# Nanobody design against a Bifidobacterium transcription regulator

The target is a transcription regulator from Bifidobacterium, possibly one domain of it.

Target sequence: MRLVLQQMTYFVAVVEEGTFLRAAERCNISQSAISQQIKALEGRLGVPLLRRSGRGFELTEAGEYFYNRSRSLLRSVDTLTKRTREIGDQAHSSLAVGYLHLSARLNSCKR

Starting nanobody, numbered sequentially: QVQLVESGGGLVQPGRSLRLSCAASGYDFSINAMAWYRQAPGKQRELVASITAKGRTDYADSVKGRFTISRDNGKNTVYLQMNSLKPEDTAVYYCNVKGFRYWGQGTQVTVSS

Here is the predicted structure of the unmutated complex.
Amino acid sequence: MRLVLQQMTYFVAVVEEGTFLRAAERCNISQSAISQQIKALEGRLGVPLLRRSGRGFELTEAGEYFYNRSRSLLRSVDTLTKRTREIGDQAHSSLAVGYLHLSARLNSCKR
Amino acid sequence: QVQLVESGGGLVQPGRSLRLSCAASGYDFSINAMAWYRQAPGKQRELVASITAKGRTDYADSVKGRFTISRDNGKNTVYLQMNSLKPEDTAVYYCNVKGFRYWGQGTQVTVSS
């Protein structure tokens, strides 16, 4: 099974902001788009990460696990990107362009 | 491991004020939205106020202008300043990391003549 890092960043934003609306604003996409991406992520995993609770949502046990692990993984991707650029800058900076594109994608939901 | 401890409730007369505190431990919630809920006897738990990590606030219509939510990320603590209290505000108040399943015992607020 292959996870999509962008869907992980959307899910993390939803949890941190506490609503789909605010997460969508943070990520510069529509509320319907972020909702569709979360549903696609749940479909890929085969389990729900969120459930309806009143007028909002609540994390499932799987959702809480996935949130905590996704935060750690996304920090590791950021470290990988930064350290790779540092090593490349010592040798030559021309190789960093590809990594900047990936980092910009993951950072589209930056706080 | 995650614990939420509410405090500051009590018995007060209508028109008075109370300040509730909630200490969260076992995890760093400095980047997560926090909320206060309340539950009156025989009623469902309802959202009272929420605050994002950046300080954006939202309030139930019944408390707007009277209640103020705030947070201190250095202390992993969220507060609810409750002014102009009414008998209708009588409830057990709970804090919560918004969307998470962790609940404390709550703190009782009773507004009565």

All structures and outcomes here are computed predictions, not laboratory measurements.

## The CDR1 and CDR3 loops

The first step changes the binder's tyrosine 27 to lysine, in CDR1, and is predicted to be helpful. Tyr27 hydrogen bonds to the target's Asn68 and Arg71. Lys27 keeps only the Asn68 bond, while binder Phe100 gains contact with target Glu64. A positive charge may suit the neighborhood of that glutamate. This design becomes the running best.

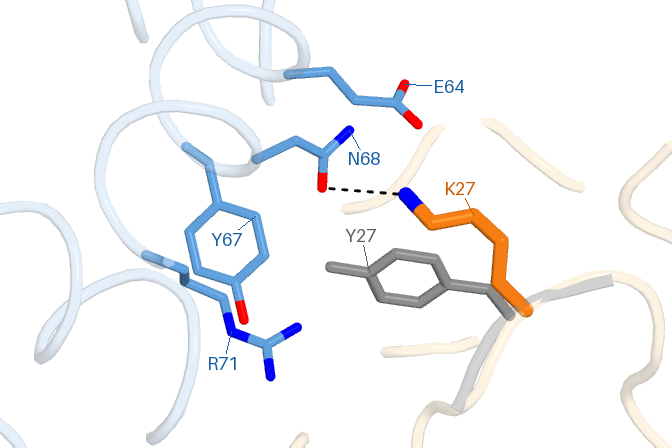
Tyrosine 27 to lysine near target Glu64, Asn68 and Arg71, with the old side chain gray, the new one orange and target residues blue. Each close-up shows one of several predicted models, with close polar atoms joined by dashes; the discussion ignores those that don't recur across predictions.

Next come isoleucine 31 to glutamine in CDR1 and glycine 99 to isoleucine in CDR3, a pair predicted to be helpful. Gln31 still touches target Glu16 but leaves Arg71 and Arg111, and binder Lys98 loses a hydrogen bond to target Gly18. Ile99 keeps glycine's backbone bond with target Leu59 and adds packing against Val15, Gly18, Phe57 and Leu59. Covering this hydrophobic patch plausibly drives the gain, though neither replacement is isolated. Both carry forward.

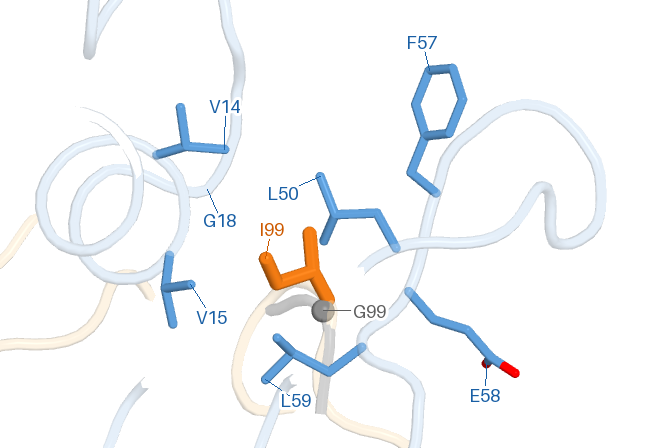
Glycine 99 to isoleucine, with target Val15, Gly18, Phe57 and Leu59.

Changing lysine 27 to leucine and glutamine 31 to alanine is predicted to be very harmful. In the running best, Lys27 forms a salt bridge with target Glu64 and Gln31 rests on Glu16. The variant cannot be placed reliably on the target, so its contacts offer no explanation, and both replacements are dropped.

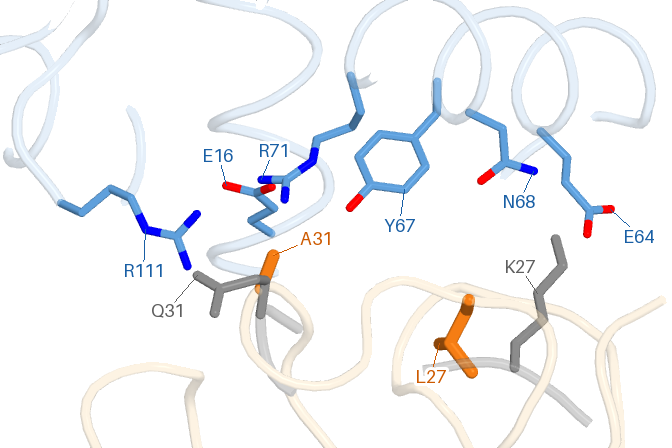
Lysine 27 to leucine and glutamine 31 to alanine, with target Glu16, Glu64, Asn68 and Arg71.

## Around target Gly18 and Tyr67

Two CDR3 replacements, lysine 98 to glutamate and tyrosine 102 to tryptophan, are together predicted to be harmful. Position 98 trades packing on target Gly18 for a salt bridge with Arg22, which binder Ser50 and Thr52 also engage. Trp102 still lies against target Glu64 but lacks tyrosine's hydrogen bond to it. The losses apparently outweigh the new charge pair, and neither replacement stays.

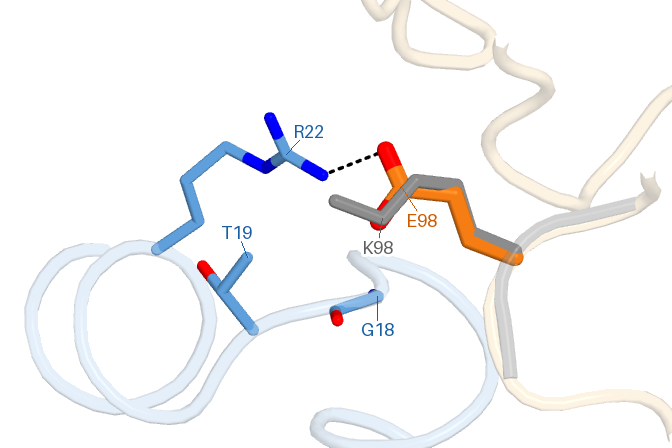
Lysine 98 to glutamate, with target Gly18, Thr19 and Arg22.

For asparagine 32 to phenylalanine, in CDR1, the predicted effect is very harmful. Asn32 hydrogen bonds to target Tyr67, which a phenylalanine side chain cannot do. The ring may also be too bulky, but the model finds no trustworthy arrangement of the complex to show this. Asn32 remains.

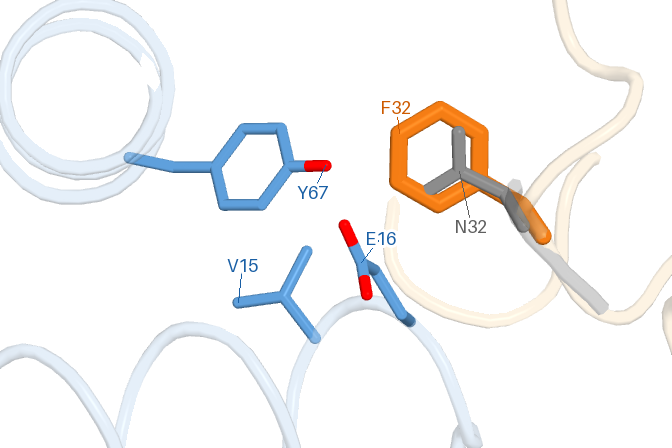
Asparagine 32 to phenylalanine, with target Val15, Glu16 and Tyr67.

The next step combines glutamine 31 to isoleucine with lysine 98 to methionine and is predicted to be helpful. The restored Ile31 reaches target Arg71 as well as Glu16, and Met98 packs against Gly18 as lysine did, without the charge. Binder Ser50 and Thr52 gain contact with target Arg22, while binder Arg56 no longer holds its charge close to that arginine. Better packing and less repulsion could both contribute. The pair joins the running best.

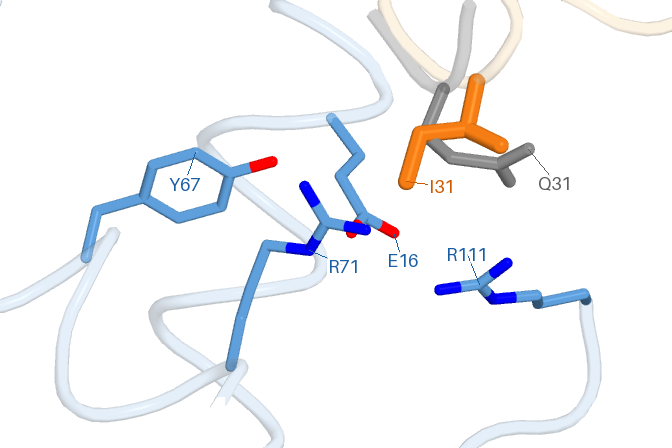
Glutamine 31 to isoleucine, with target Glu16, Tyr67 and Arg71.

Replacing asparagine 32 with aspartate is predicted to be harmful. Asp32 keeps the hydrogen bond to target Tyr67, packs against it and adds a salt bridge with Arg71, so the contacts do not explain the result. One possibility is the cost of taking a charge out of water near target Glu16. Asn32 is kept.

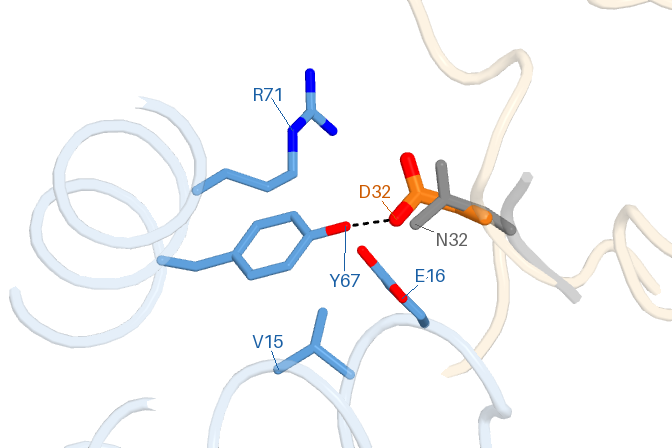
Asparagine 32 to aspartate, with target Glu16, Tyr67 and Arg71.

Changing methionine 98 to isoleucine is predicted to be very harmful. Both side chains touch target Gly18, but the neighboring binder Ile99 loses its own contact there. Isoleucine branches close to the backbone and may distort the loop where a flexible, unbranched chain fits. Met98 stays.

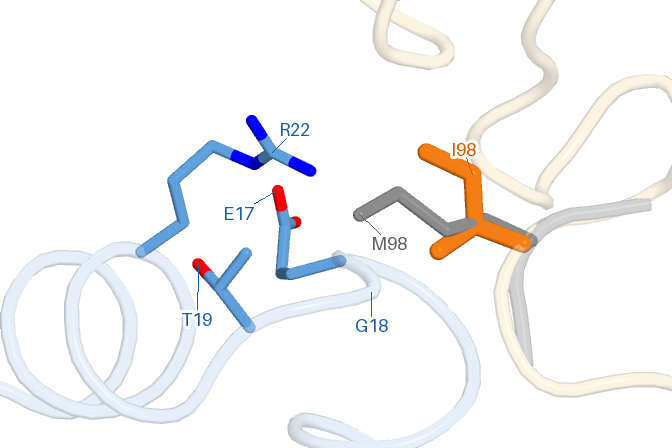
Methionine 98 to isoleucine, with target Glu17, Gly18 and Thr19.

## CDR3 along target Leu59 and Glu64

A step from arginine 101 to tyrosine is predicted to be harmful. Although close to the like-charged target Arg51, Arg101 hydrogen bonds to the Leu59 backbone, packs on Glu61 and forms a salt bridge with Glu64. Tyr101 offers only a hydrogen bond to Glu64, apparently a poor exchange, and is discarded.

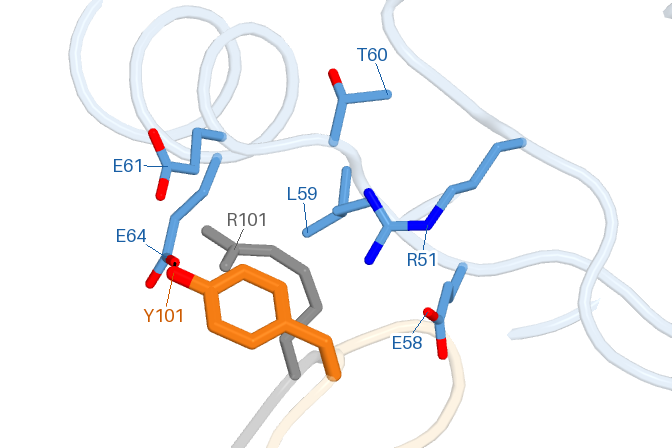
Arginine 101 to tyrosine, with target Arg51, Leu59, Glu61 and Glu64.

Pairing isoleucine 31 to tyrosine with isoleucine 99 to glycine is predicted to be very harmful. Tyr31 touches target Glu16 but misses Arg71. Gly99 preserves the backbone bond with target Leu59 yet has no side chain to cover Val15, Gly18, Phe57 and Leu59. This fits an important role for Ile99, though Tyr31 may share the blame. Both isoleucines remain.

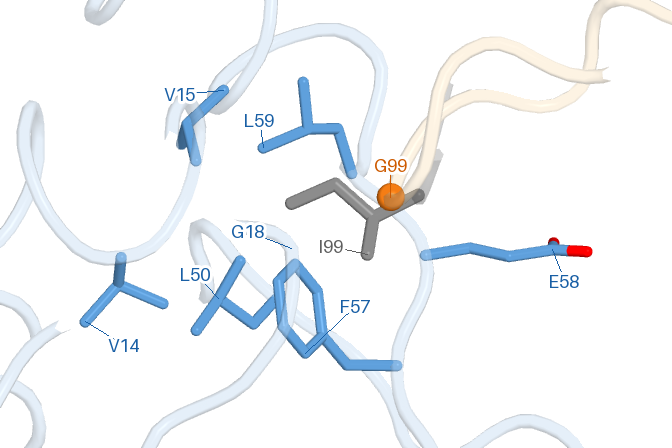
Isoleucine 99 to glycine, with target Val15, Gly18, Phe57 and Leu59.

Threonine 52 to alanine in CDR2, made with isoleucine 99 to threonine, is predicted to be very harmful. Thr52 packs on target Arg22, which Ala52 only grazes. Thr99 keeps much of isoleucine's packing and hydrogen bonds to the target's Val15 backbone, but leaves Gly18. Binder Ile31, Asn32 and Tyr102 also lose contacts, suggesting that the interface loosens more widely. Neither replacement is retained.

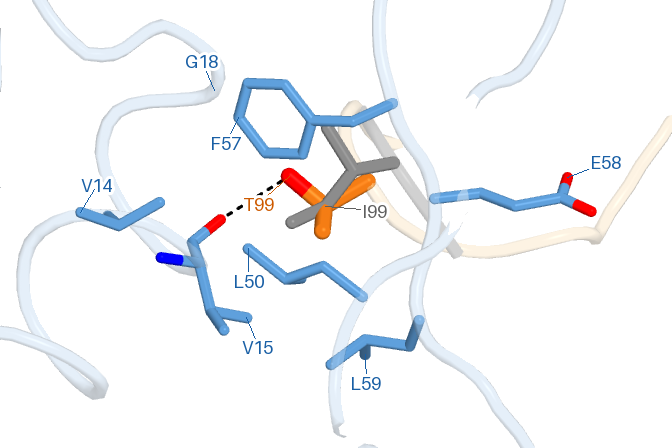
Isoleucine 99 to threonine, with target Val15, Phe57, Glu58 and Leu59.

Aspartate 58 to threonine in CDR2 and phenylalanine 100 to leucine in CDR3 are jointly predicted to be very harmful. Thr58 gives up a salt bridge with target Arg22. Phe100 spans target Val15, Leu59, Glu64 and Tyr67, whereas the smaller Leu100 reaches only Leu59, and binder Tyr102 stops packing on Glu64. Either replacement could account for the setback, and both are dropped.

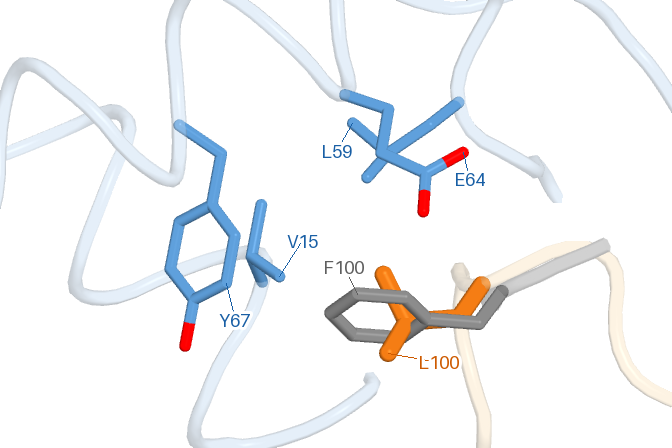
Phenylalanine 100 to leucine, with target Val15, Leu59, Glu64 and Tyr67.

## CDR2 and target Arg22

Taking threonine 52 to lysine and arginine 56 to glycine is predicted to be very harmful. Lys52 still packs on target Arg22, but brings a like charge to it. Gly56 makes no lasting contact, giving up arginine's packing on Arg22 and its salt bridge with target Glu25. The running best is unchanged.

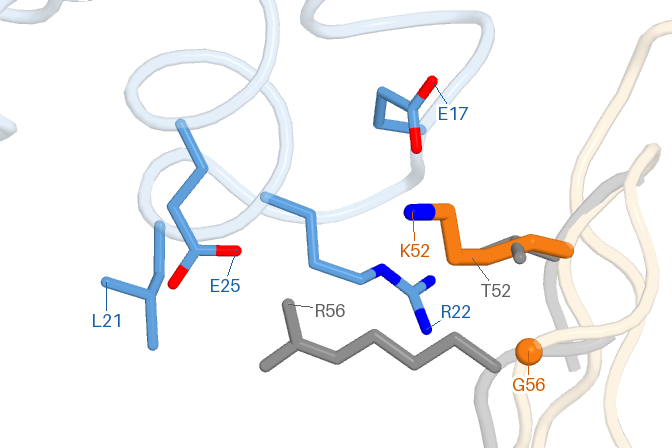
Threonine 52 to lysine and arginine 56 to glycine, with target Glu17, Arg22 and Glu25.

On its own, threonine 52 to lysine is also predicted to be very harmful, so it does not need Gly56 to do damage. Lys52 now leaves target Arg22 and merely brushes Glu17. Binder Ser50 loses its bond to Arg22, Ala33 loses its packing on Glu17, and Arg56 comes close to Arg22's positive charge. A long cationic chain seems to disturb this cluster, and Thr52 stays.

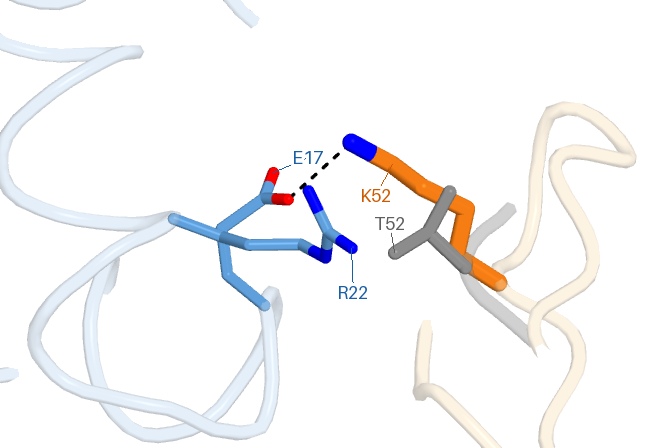
Threonine 52 to lysine, with target Glu17 and Arg22.

## Beside target Arg71 and Glu64

Changing isoleucine 31 to histidine is predicted to be harmless, with no clear gain. His31 packs on target Glu16 and Arg71 as isoleucine does and adds a hydrogen bond to Arg71. That bond may only repay the cost of shedding water. The running best keeps Ile31.

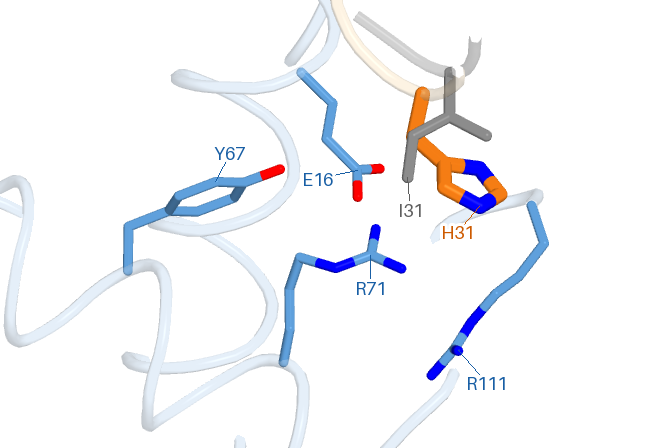
Isoleucine 31 to histidine, with target Glu16 and Arg71.

Together, arginine 101 to lysine and tyrosine 102 to arginine are predicted to be harmful. Lys101 stays near target Arg51 and touches Glu58, but loses the contacts with Leu59, Glu61 and Glu64. Arg102 takes over the Glu64 salt bridge in place of tyrosine's hydrogen bond and packing, and binder Ile31 slips off target Glu16. Relocating the salt bridge apparently does not compensate, so neither replacement carries forward.

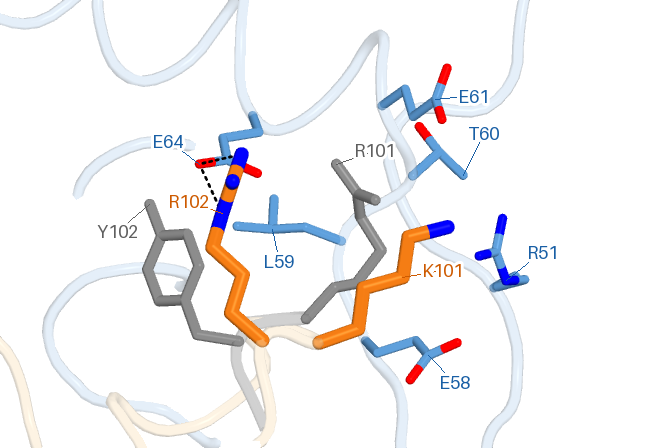
Arginine 101 to lysine and tyrosine 102 to arginine, with target Arg51, Glu58, Leu59 and Glu64.

Reversing the charge with arginine 101 to glutamate is predicted to be very harmful. Glu101 could in principle pair with target Arg51 but hardly reaches it. Arginine's contacts with Leu59, Glu61 and Glu64 vanish, and binder Ile31 again leaves target Glu16. The acidic Glu61 and Glu64 probably repel the new side chain. Arg101 remains.

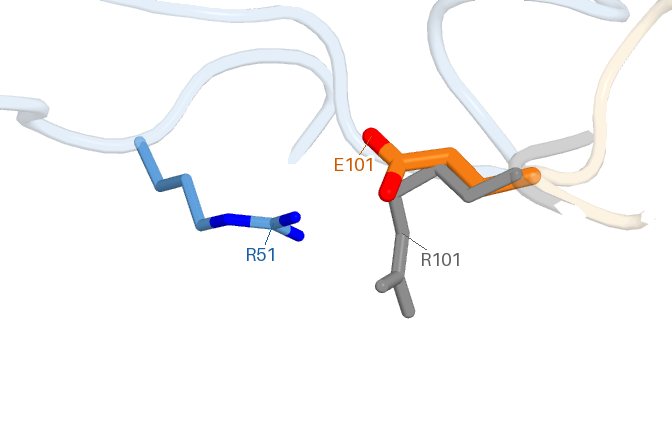
Arginine 101 to glutamate, with the old binder laid onto the new pose and target Arg51 drawn.

## What this target wants from a binder

The best design overall carries tyrosine 27 to lysine, lysine 98 to methionine and glycine 99 to isoleucine. It is predicted to be far better than the start, with a confidently modelled interface.

Final sequence: QVQLVESGGGLVQPGRSLRLSCAASGKDFSINAMAWYRQAPGKQRELVASITAKGRTDYADSVKGRFTISRDNGKNTVYLQMNSLKPEDTAVYYCNVMIFRYWGQGTQVTVSS

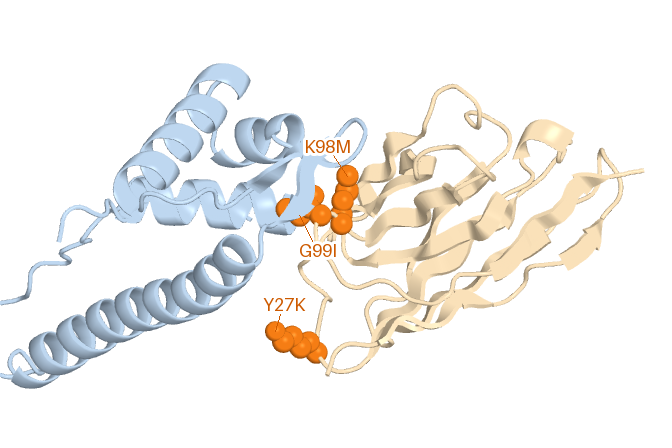
The final complex, with the target pale blue, the binder pale orange and side chains that differ from the start as orange spheres.

The predictions favor a hydrophobic CDR3 center: flexible, uncharged Met98 against target Gly18, then Ile99 and Phe100 covering Val15, Phe57, Leu59 and Tyr67. Beside it, they favor Arg101 and Tyr102 facing target Glu64. In CDR2, the favored design surrounds target Arg22 with small, polar Ser50 and Thr52 and acidic Asp58, while Arg56 pairs with Glu25. In CDR1, the predictions prefer neutral Asn32 for target Tyr67, isoleucine or histidine at 31 to span Glu16 and Arg71, and lysine over tyrosine at 27, although Lys27 makes no clear contact in the final model.

Single replacements argue against phenylalanine or aspartate at 32, lysine at 52, isoleucine at 98, and tyrosine or glutamate at 101. Smaller side chains at 99 and 100 also look unfavorable, though they appear only alongside other changes. An added salt bridge or hydrogen bond does not by itself guarantee a better prediction.